# Fitting a minibinder to a Sphingomonas STAS/SEC14 protein

How do you cover a surface that is oily in one place, charged in another and bordered by exposed backbone? That is the problem posed by this site on a STAS/SEC14 domain-containing protein from Sphingomonas. Nonpolar side chains gain from burial, while charges and backbone groups need partners to replace the water they lose.

Our target: MIAPTYFIEPDAANEFLRLTLTGDWDVAISQRFAADVARTLREMIGQGARPGHLRTLIDMRRKSLLPQNAAAEFAKMVRPDSPSKRIAMLVSGAIHRLQARRMSGERHQVFGSEEAAMAWLMDPSAPPRVFDMAAASAG

Our starting binder, of 67 residues: PSPRHRRDADGRPYIYYDAAEETEEDEREAEEAAREVAALLKSGTYEGYIVRFILYILYILNFHFFN

Modelled complex:
């Protein structure tokens, strides 16, 4: 078992968020991470970042899968739609790349190299997600 | 203030968490995080939508692929 770690590195001026996840995660660490991300997003929006315009890199190359029964618990609570301009998921291992191909969508993609992920994330032609500003950015 | 909040050499803020360095205060913070996430998932705010999607990426799609 590898102890879980995470980094959350905001860059509000460039509307970019880097998330780096390592180790063997459970529900408790996932909730702690999610709370920290939410707080970081609040701060980024307060600094001028626009909700539907964020680009996010999620580096999961060194993260283990969640145990199956814990994942089922979260299935009841989560929607699949991306609220961001682009989200790149950086993975390693054939299982993750094969399975994550089914996760590809207009606003989220899976990559095996950081260079490819960043190139896709920074594509200037990517349209922002139209998002209801009354609920998200009221400040 | 959380001990996870740090600054790089240029003064830019970031968060770092390492479970191997967890303290007694971290257990209380974990309980608070669980309550905060539960509230966020019900809130309809942008932060709530982001949390829903991140949890989806981390757990539901991985679980789905193992059925």
């Amino acid at each position: 078992m590898i102890a879980p770690t995470y980094f959350i590195e905001p860059d509000a001026a460039n509307e970019f968020l880097r998330l780096t996840l390592t180790g063997d995660w459970d529900v408790a660490i996932s909730q702690r991470f999610a709370a920290d991300v939410a707080r970081t997003l609040r701060e980024m929006i307060g600094q001028g970042a626009r909700p539907g315009h964020l680009r996010t890199l999620i580096d999961m190359r060194r993260k283990s899968l969640l145990p199956q029964n814990a994942a089922a618990e979260f299935a009841k609570m989560v929607r699949p739609d991306s609220p961001s301009k682009r989200i790149a998921m950086l993975v390693s291992g054939a299982i993750h790349r094969l399975q994550a191909r089914r996760m590809s969508g207009e606003r989220h993609q899976v990559f095996g190299s950081e260079e490819a992920a960043m190139a896709w994330l920074m594509d200037p032609s990517a349209p922002p997600r139209v998002f209801d500003m009354a609920a998200a950015s009221a400040g | 203030p959380s001990p996870r909040h740090r600054r790089d050499a240029d003064g830019r803020p970031y968060i770092y968490y390492d479970a191997a360095e967890e303290t007694e205060e971290d257990e209380r913070e974990a309980e608070e995080a669980a309550r905060e996430v539960a509230a966020l998932l019900k809130s309809g705010t942008y932060e709530g939508y982001i949390v829903r999607f991140i949890l989806y990426i981390l757990y539901i799609l991985n679980f789905h692929f193992f059925n």

The binder pairs a strand with the target's strand and lays two helices against the neighboring surface. Every structure and every verdict on binding here comes from computation, not experiment. We make each set of mutations on the best binder so far, the working design, and compare the two.

## 1. E36N+I50V+L58Q

In the binder's first helix, E36 forms salt bridges with target R39 and R42. In the second, I50 touches target L41 and P83, and L58 touches target W25 and K63.

The ranking holds level, so we keep the starting binder. N36 has no lasting contact, V50 keeps both partners, and Q58 lies against target L21 and W25. Those salt bridges seem dispensable, at least in this combination.

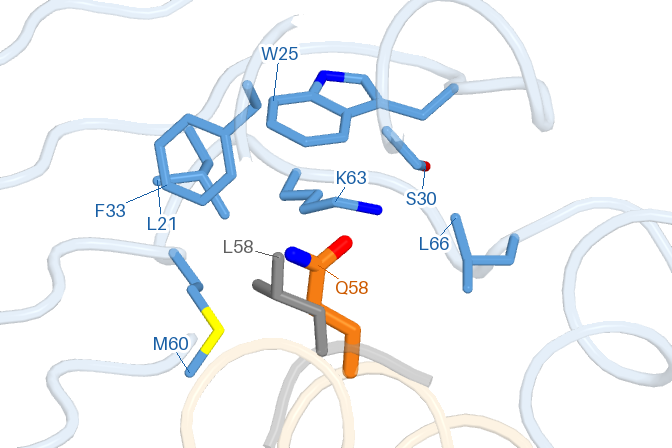
L58Q near target L21, W25 and K63, with the old side chain gray, the new one orange and target residues blue. Throughout, dashed lines are the polar contacts of just the one model drawn; the description keeps to bonds found in a majority of the models.

## 2. V37Q

Binder V37, in the first helix, rests on target Q31, A34 and A35.

This design ranks far lower and yields no reliable pose, so we have no new contacts to read. Plausibly a long, polar side chain fits badly against two alanines, whose methyl groups offer no hydrogen bonds.

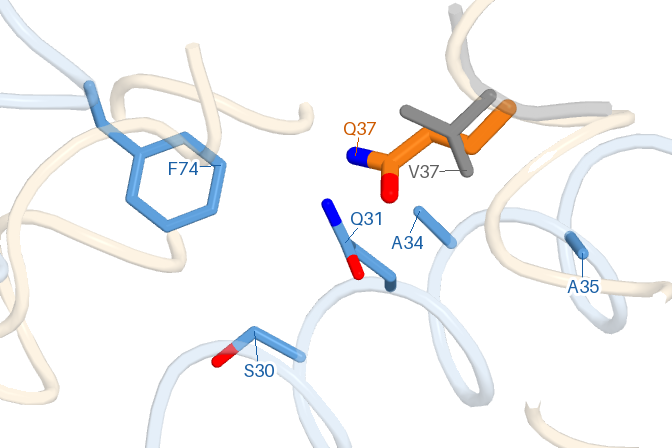
V37Q, overlaid on the earlier pose, near target Q31, A34 and A35.

## 3. Y14R+D18T+Y46W

On the binder's strand, Y14 touches target F7 and E9, and D18 touches target T5. Y46, in the second helix, meets target I45, P51, P83 and F131.

We see essentially no change in rank and carry nothing forward. R14 and T18 keep the old partners, while W46 trades target I45 for M133. A larger aromatic ring appears to fit here.

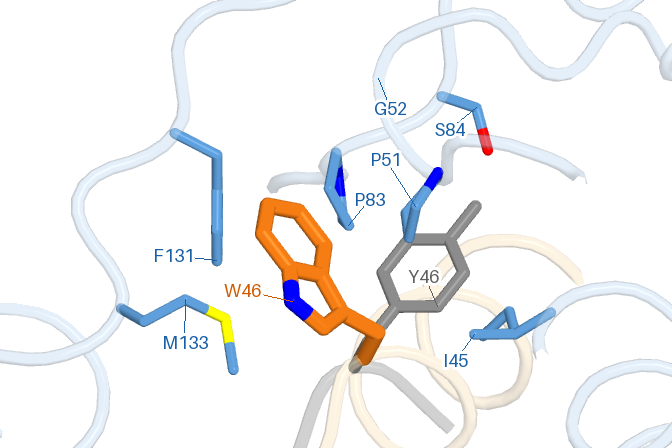
Y46W among target I45, P51, P83, F131 and M133.

## 4. Y14H

Now binder Y14, lying on target F7 and E9, changes alone.

The design ranks lower, although H14 touches the same two residues. Arginine was tolerated here alongside other mutations, so we cannot say that tyrosine is required. The contacts leave this drop unexplained.

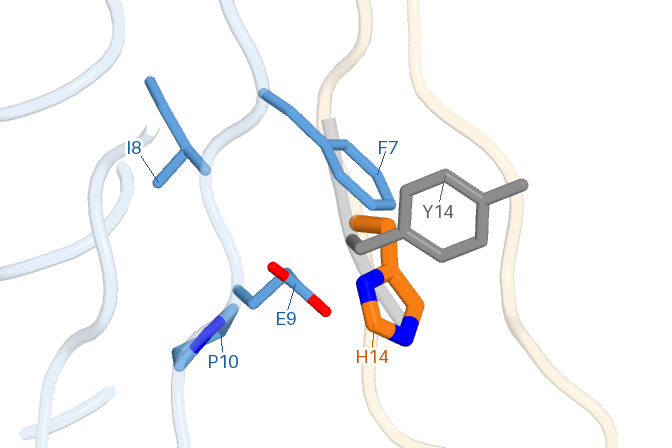
Y14H beside target F7 and E9.

## 5. I50F

We return to binder I50, in the second helix, against target L41 and P83.

Phenylalanine ranks higher, and this becomes the working design. F50 keeps both partners and also reaches target L17, V37 and T56. The likely reason is that the ring fills a largely nonpolar pocket that isoleucine and valine leave partly empty.

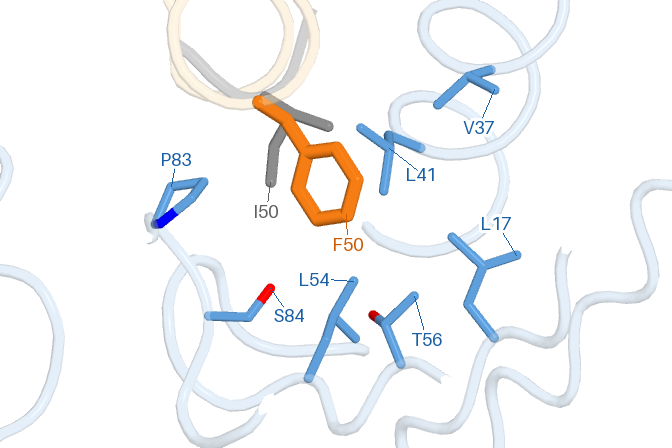
I50F among target L17, V37, L41, T56 and P83.

## 6. E36D+Y46L+L61Y

Binder E36 pairs with target R39 and R42. Y46 touches a patch including target P51, P83 and F131, and hydrogen-bonds to S84 and the P83 backbone. L61, late in the second helix, touches target M60 and M103.

Together these rank far lower. D36 loses the salt bridges, and L46 loses P83 and both hydrogen bonds. Y61 adds target V91, I95 and a hydrogen bond to the K63 backbone. Since E36N removed those bridges without evident cost, suspicion falls on the other two mutations, which we cannot separate.

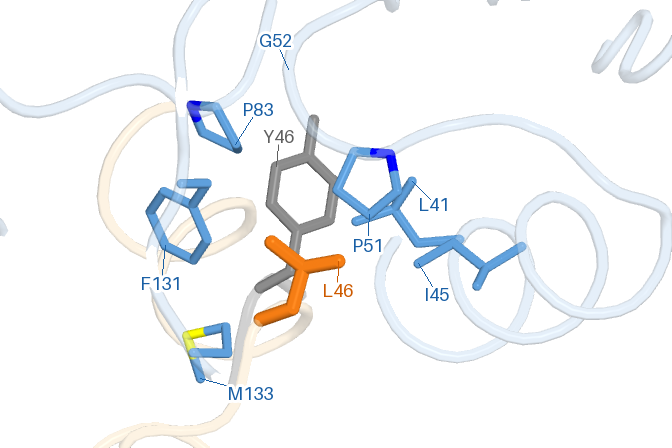
Y46L near target I45, P51, P83 and F131.

## 7. A34L+L41P

Both sit in the binder's first helix, where A34 grazes target Q31 and L41 touches target M77.

The pair ranks lower, with those contacts unchanged. Proline lacks the backbone NH that a helix uses for hydrogen bonding, so it may disturb the binder's fold, though A34L could also contribute.

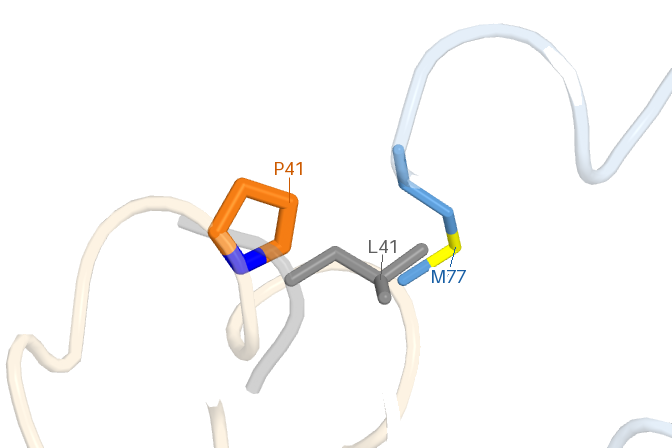
L41P beside target M77.

## 8. Y59M

Binder Y59, in the second helix, lies on target A71 and A75.

The result is a tie, and tyrosine stays. M59 touches the same alanines, suggesting that neither the ring nor its hydroxyl matters much here.

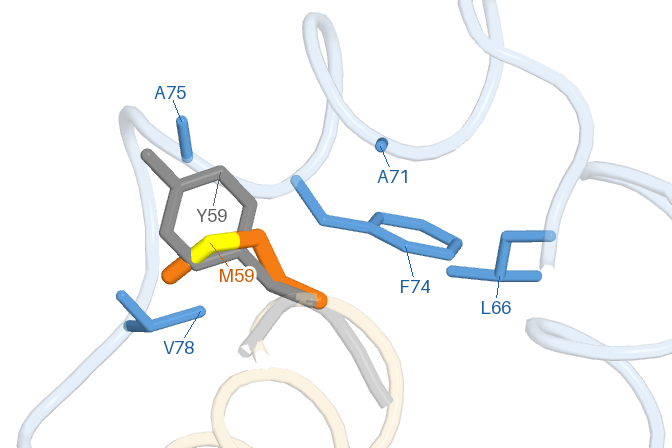
Y59M near target A71, F74 and A75.

## 9. P13M

At the start of the binder's pairing strand, P13 only brushes target P10.

Methionine leaves the rank about where it was, and we pass over it. It too merely brushes P10, so its extra length apparently finds nothing to bury.

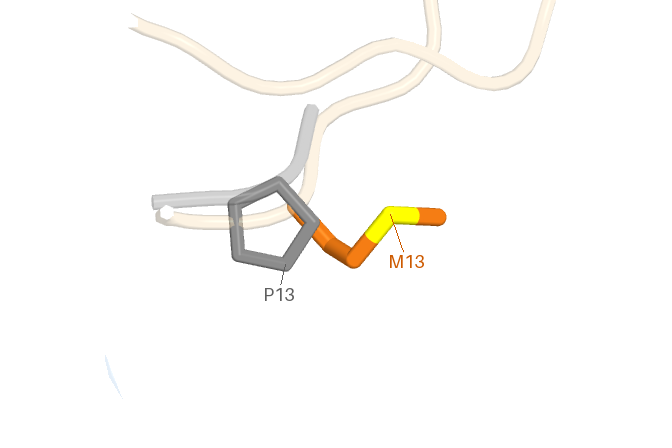
P13M, with no target residue near enough to draw.

## 10. F65M

Binder F65 sits in the terminal loop without a persistent target contact.

The two designs rank alike, so F65 remains. M65 finds no steady partner either, which probably explains the indifference.

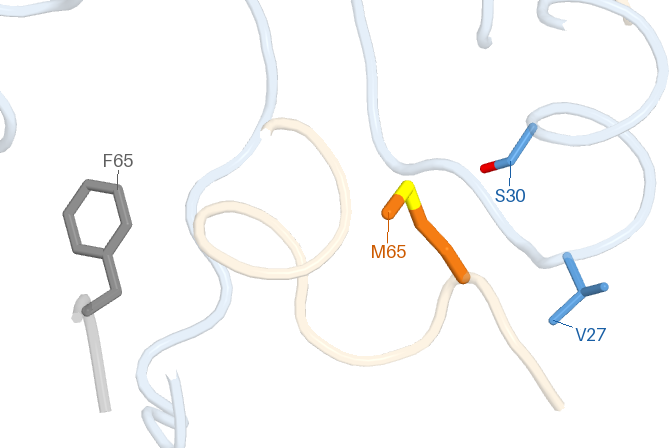
F65M near target V27 and S30, with the old binder overlaid on the new pose.

## 11. Y17F+A19E+Y59F

Binder Y17 hydrogen-bonds backbone to backbone with target Y6 and packs against Y6, I29 and R32. Just past the strand, A19 touches target P4 and bonds to its backbone. Y59 lies on target A71 and A75.

This combination ranks lower. F17 keeps its packing partners but now bonds to P4, E19 loses contact, and F59 adds target V78. Binder I15 also loses its backbone bond to target I8. The strand pairing seems to have slipped, though we cannot assign that to one mutation.

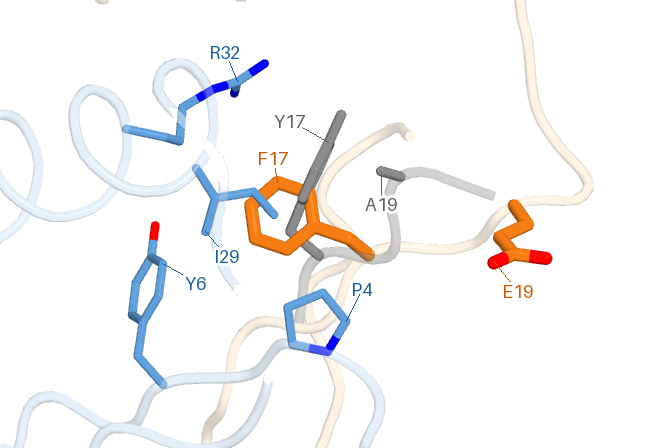
Y17F+A19E near target P4, Y6, I29 and R32, with the old binder overlaid on the new pose.

## 12. P13S

Back to binder P13 and its glancing contact with target P10.

Serine makes no real difference to the rank and is not kept. It grazes P10 just as proline and methionine do, so this position looks peripheral.

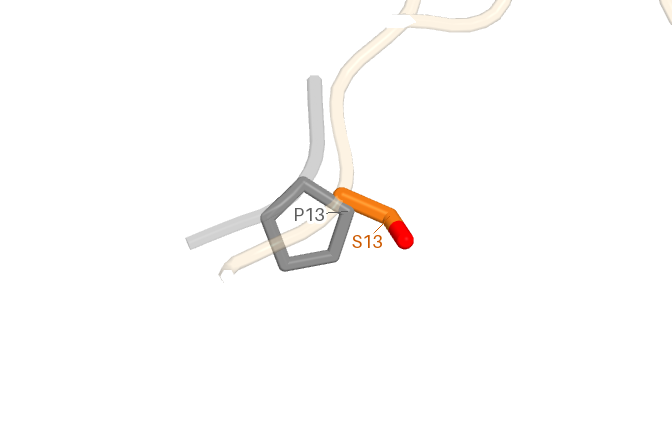
P13S, with no target residue within drawing range.

## 13. Y17L+V37I

Binder Y17 covers target Y6, I29 and R32, while binder V37 rests on target Q31, A34 and A35.

Down goes the design: it ranks lower. L17 keeps the backbone bond but no longer reaches I29, and binder D26 loses a hydrogen bond to target R32. I37 retains valine's partners. The missing ring may matter, or isoleucine may crowd the alanines.

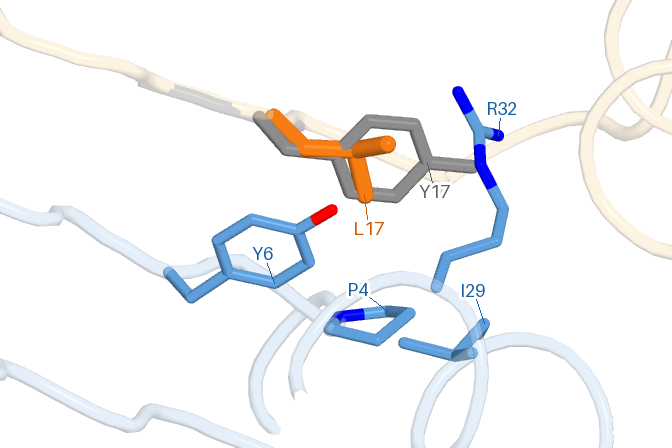
Y17L near target P4, Y6, I29 and R32.

## 14. H5W+I54L

Binder H5, in the opening loop, has no regular partner. I54, in the second helix, touches target F33.

The pair ranks higher and gives us a new working design. W5 settles against target P10 and T40, and L54 touches target V37 as well as F33. Tryptophan offers a broad surface, and leucine branches farther from the backbone than isoleucine. Either could improve the packing, so the credit stays with the pair.

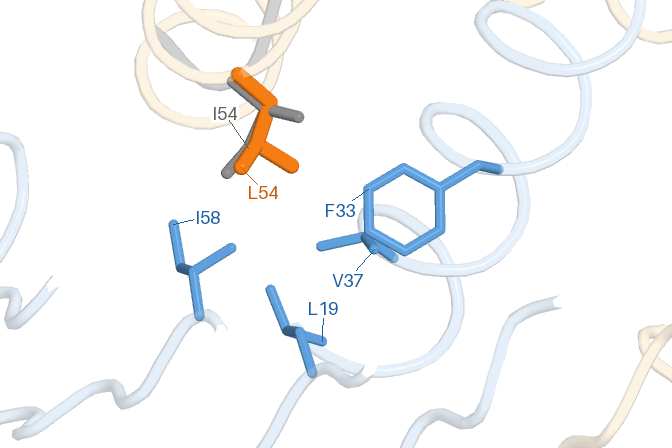
I54L among target L19, F33, V37 and I58.

## 15. Y17W+F53Y

Binder Y17 lies on target Y6, I29 and R32. F53, in the second helix, touches the target's loop from P80 to P83, plus I87 and H108.

The rank is effectively unchanged, and we adopt neither. W17 preserves tyrosine's contacts, backbone bond included, while Y53 loses only H108. Both sites seem able to take another aromatic ring.

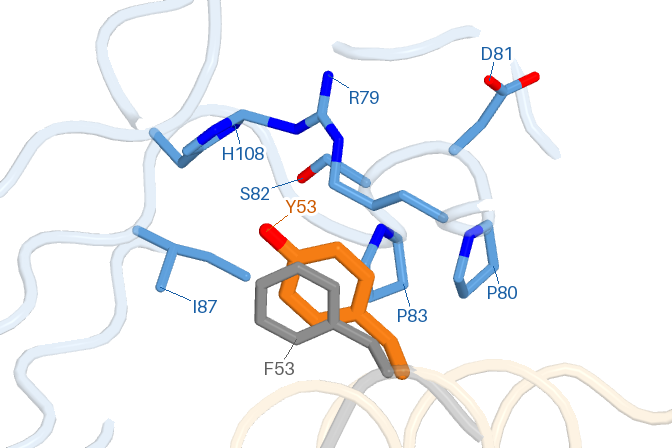
F53Y beside target P80 to P83, I87 and H108.

## 16. D18N+Y46F+Y59N

Binder D18 touches target T5, and Y59 now touches target F74. Y46 meets target I45, P51, L54, P83 and F131, and hydrogen-bonds to the P83 backbone.

This design ranks higher, and all three mutations enter the working design. N18 stays on T5, while N59 has no lasting contact. F46 gives up I45 and the hydrogen bond but adds packing on target L41 and S84. A ring without a hydroxyl may sit better in this mostly nonpolar patch, although no mutation is isolated.

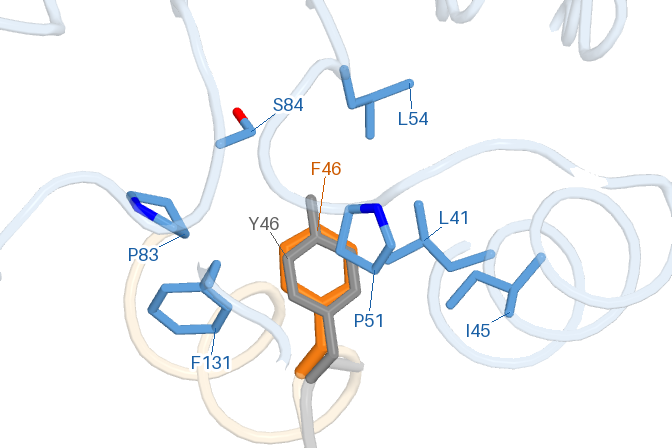
Y46F among target L41, P51, L54, P83, S84 and F131.

## 17. F46K+F63Y

Binder F46 touches target L41, P51, L54, P83, S84 and F131. F63, in the terminal loop, touches target A70.

The variant ranks lower. K46 meets only target D81 and P83, Y63 loses A70, and binder Y49 comes away from target P83 and F131. A charged side chain probably suits this oily patch poorly, but F63Y may share the blame.

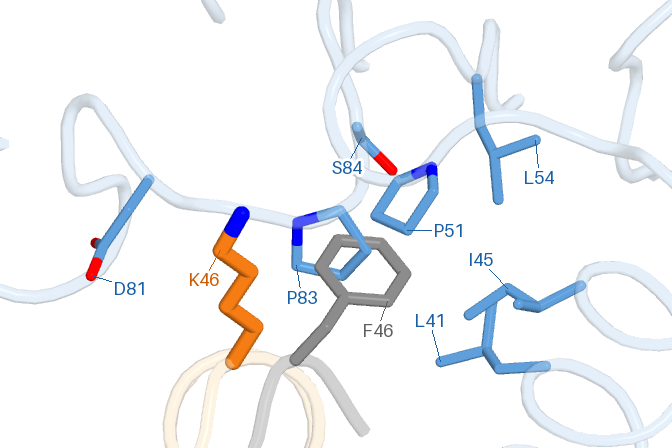
F46K near target L41, P51, D81 and P83.

## 18. Y17E

Binder Y17 supplies a backbone bond to target Y6 and a ring against Y6, I29 and R32.

With glutamate, the design ranks far lower. E17 holds no steady contact, despite the prospect of a salt bridge with R32, and binder W5 loses target T40 and E43. We can infer that broad packing at this position helps hold the strand and the opening loop in place.

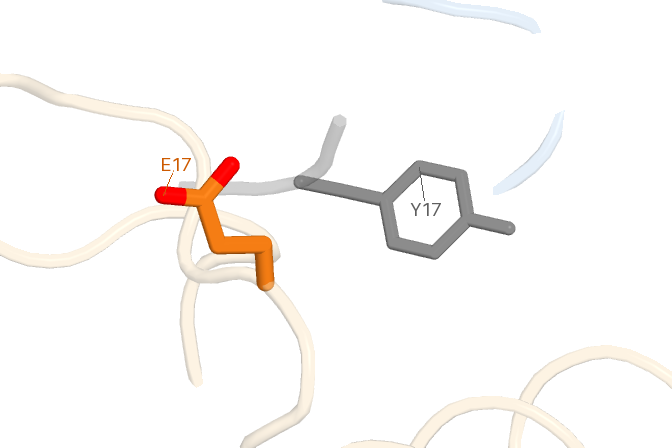
Y17E, with the old binder overlaid on the new pose and no target residue close enough to draw.

## 19. A34G+F46L

Binder A34 skims target Q31, while F46 sits in the patch around target P51, P83 and F131.

These mutations rank lower. G34 still skims Q31, and L46 keeps its three partners in that patch but loses target L41, L54 and S84. Leucine may be too small, consistent with design 6, though glycine could also loosen the first helix.

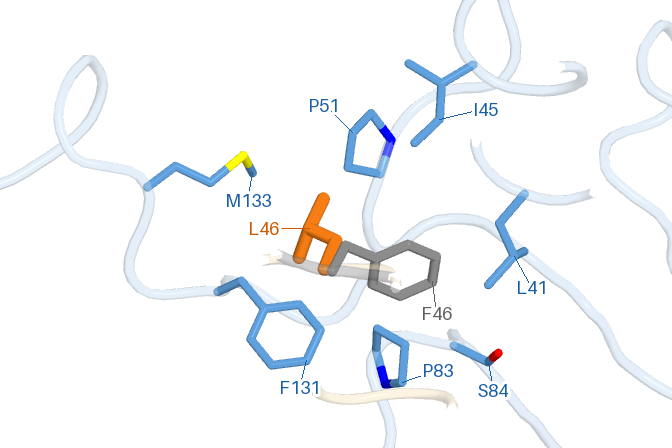
F46L near target L41, P51, P83, S84 and F131.

## What this target wants

The best binder is design 16, carrying H5W+D18N+Y46F+I50F+I54L+Y59N. It ranks far higher than the start, with a confidently predicted interface.

Its sequence: PSPRWRRDADGRPYIYYNAAEETEEDEREAEEAAREVAALLKSGTFEGYFVRFLLYILNILNFHFFN

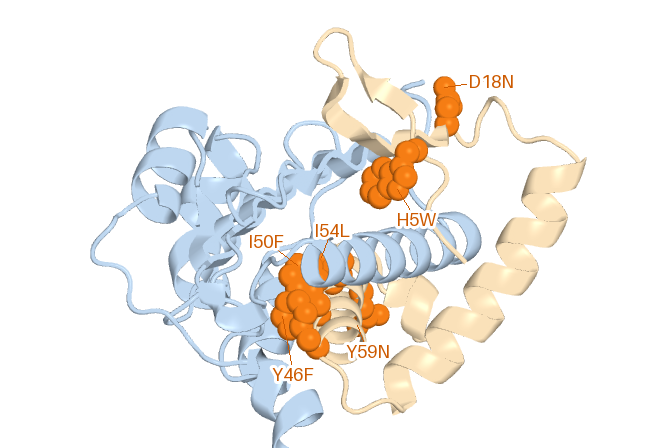
The final complex, with the target pale blue, the binder pale orange and side chains that differ from the start as orange spheres.

The predictions favor a nonpolar face on the binder's second helix. The clearest case is phenylalanine at 50, reaching toward target L17, V37 and L41. Beside it they favor an aromatic ring at 46, against target P51, P83 and F131. Leucine at 54, on target F33, and tryptophan at 5, on target P10 and T40, are supported as a pair.

They also favor intact backbone pairing with target P4, Y6 and I8, tyrosine or tryptophan at binder position 17, and compact valine at 37 against the target's alanines. Binder positions 13, 59 and 65 appear more forgiving, and the salt bridges from binder E36 seem optional.

Above all, the predictions argue against glutamate at binder position 17 and glutamine at 37, and also against histidine at 14. Less certainly, because other mutations came along, they disfavor leucine or lysine at 46, and proline or glycine in the first helix.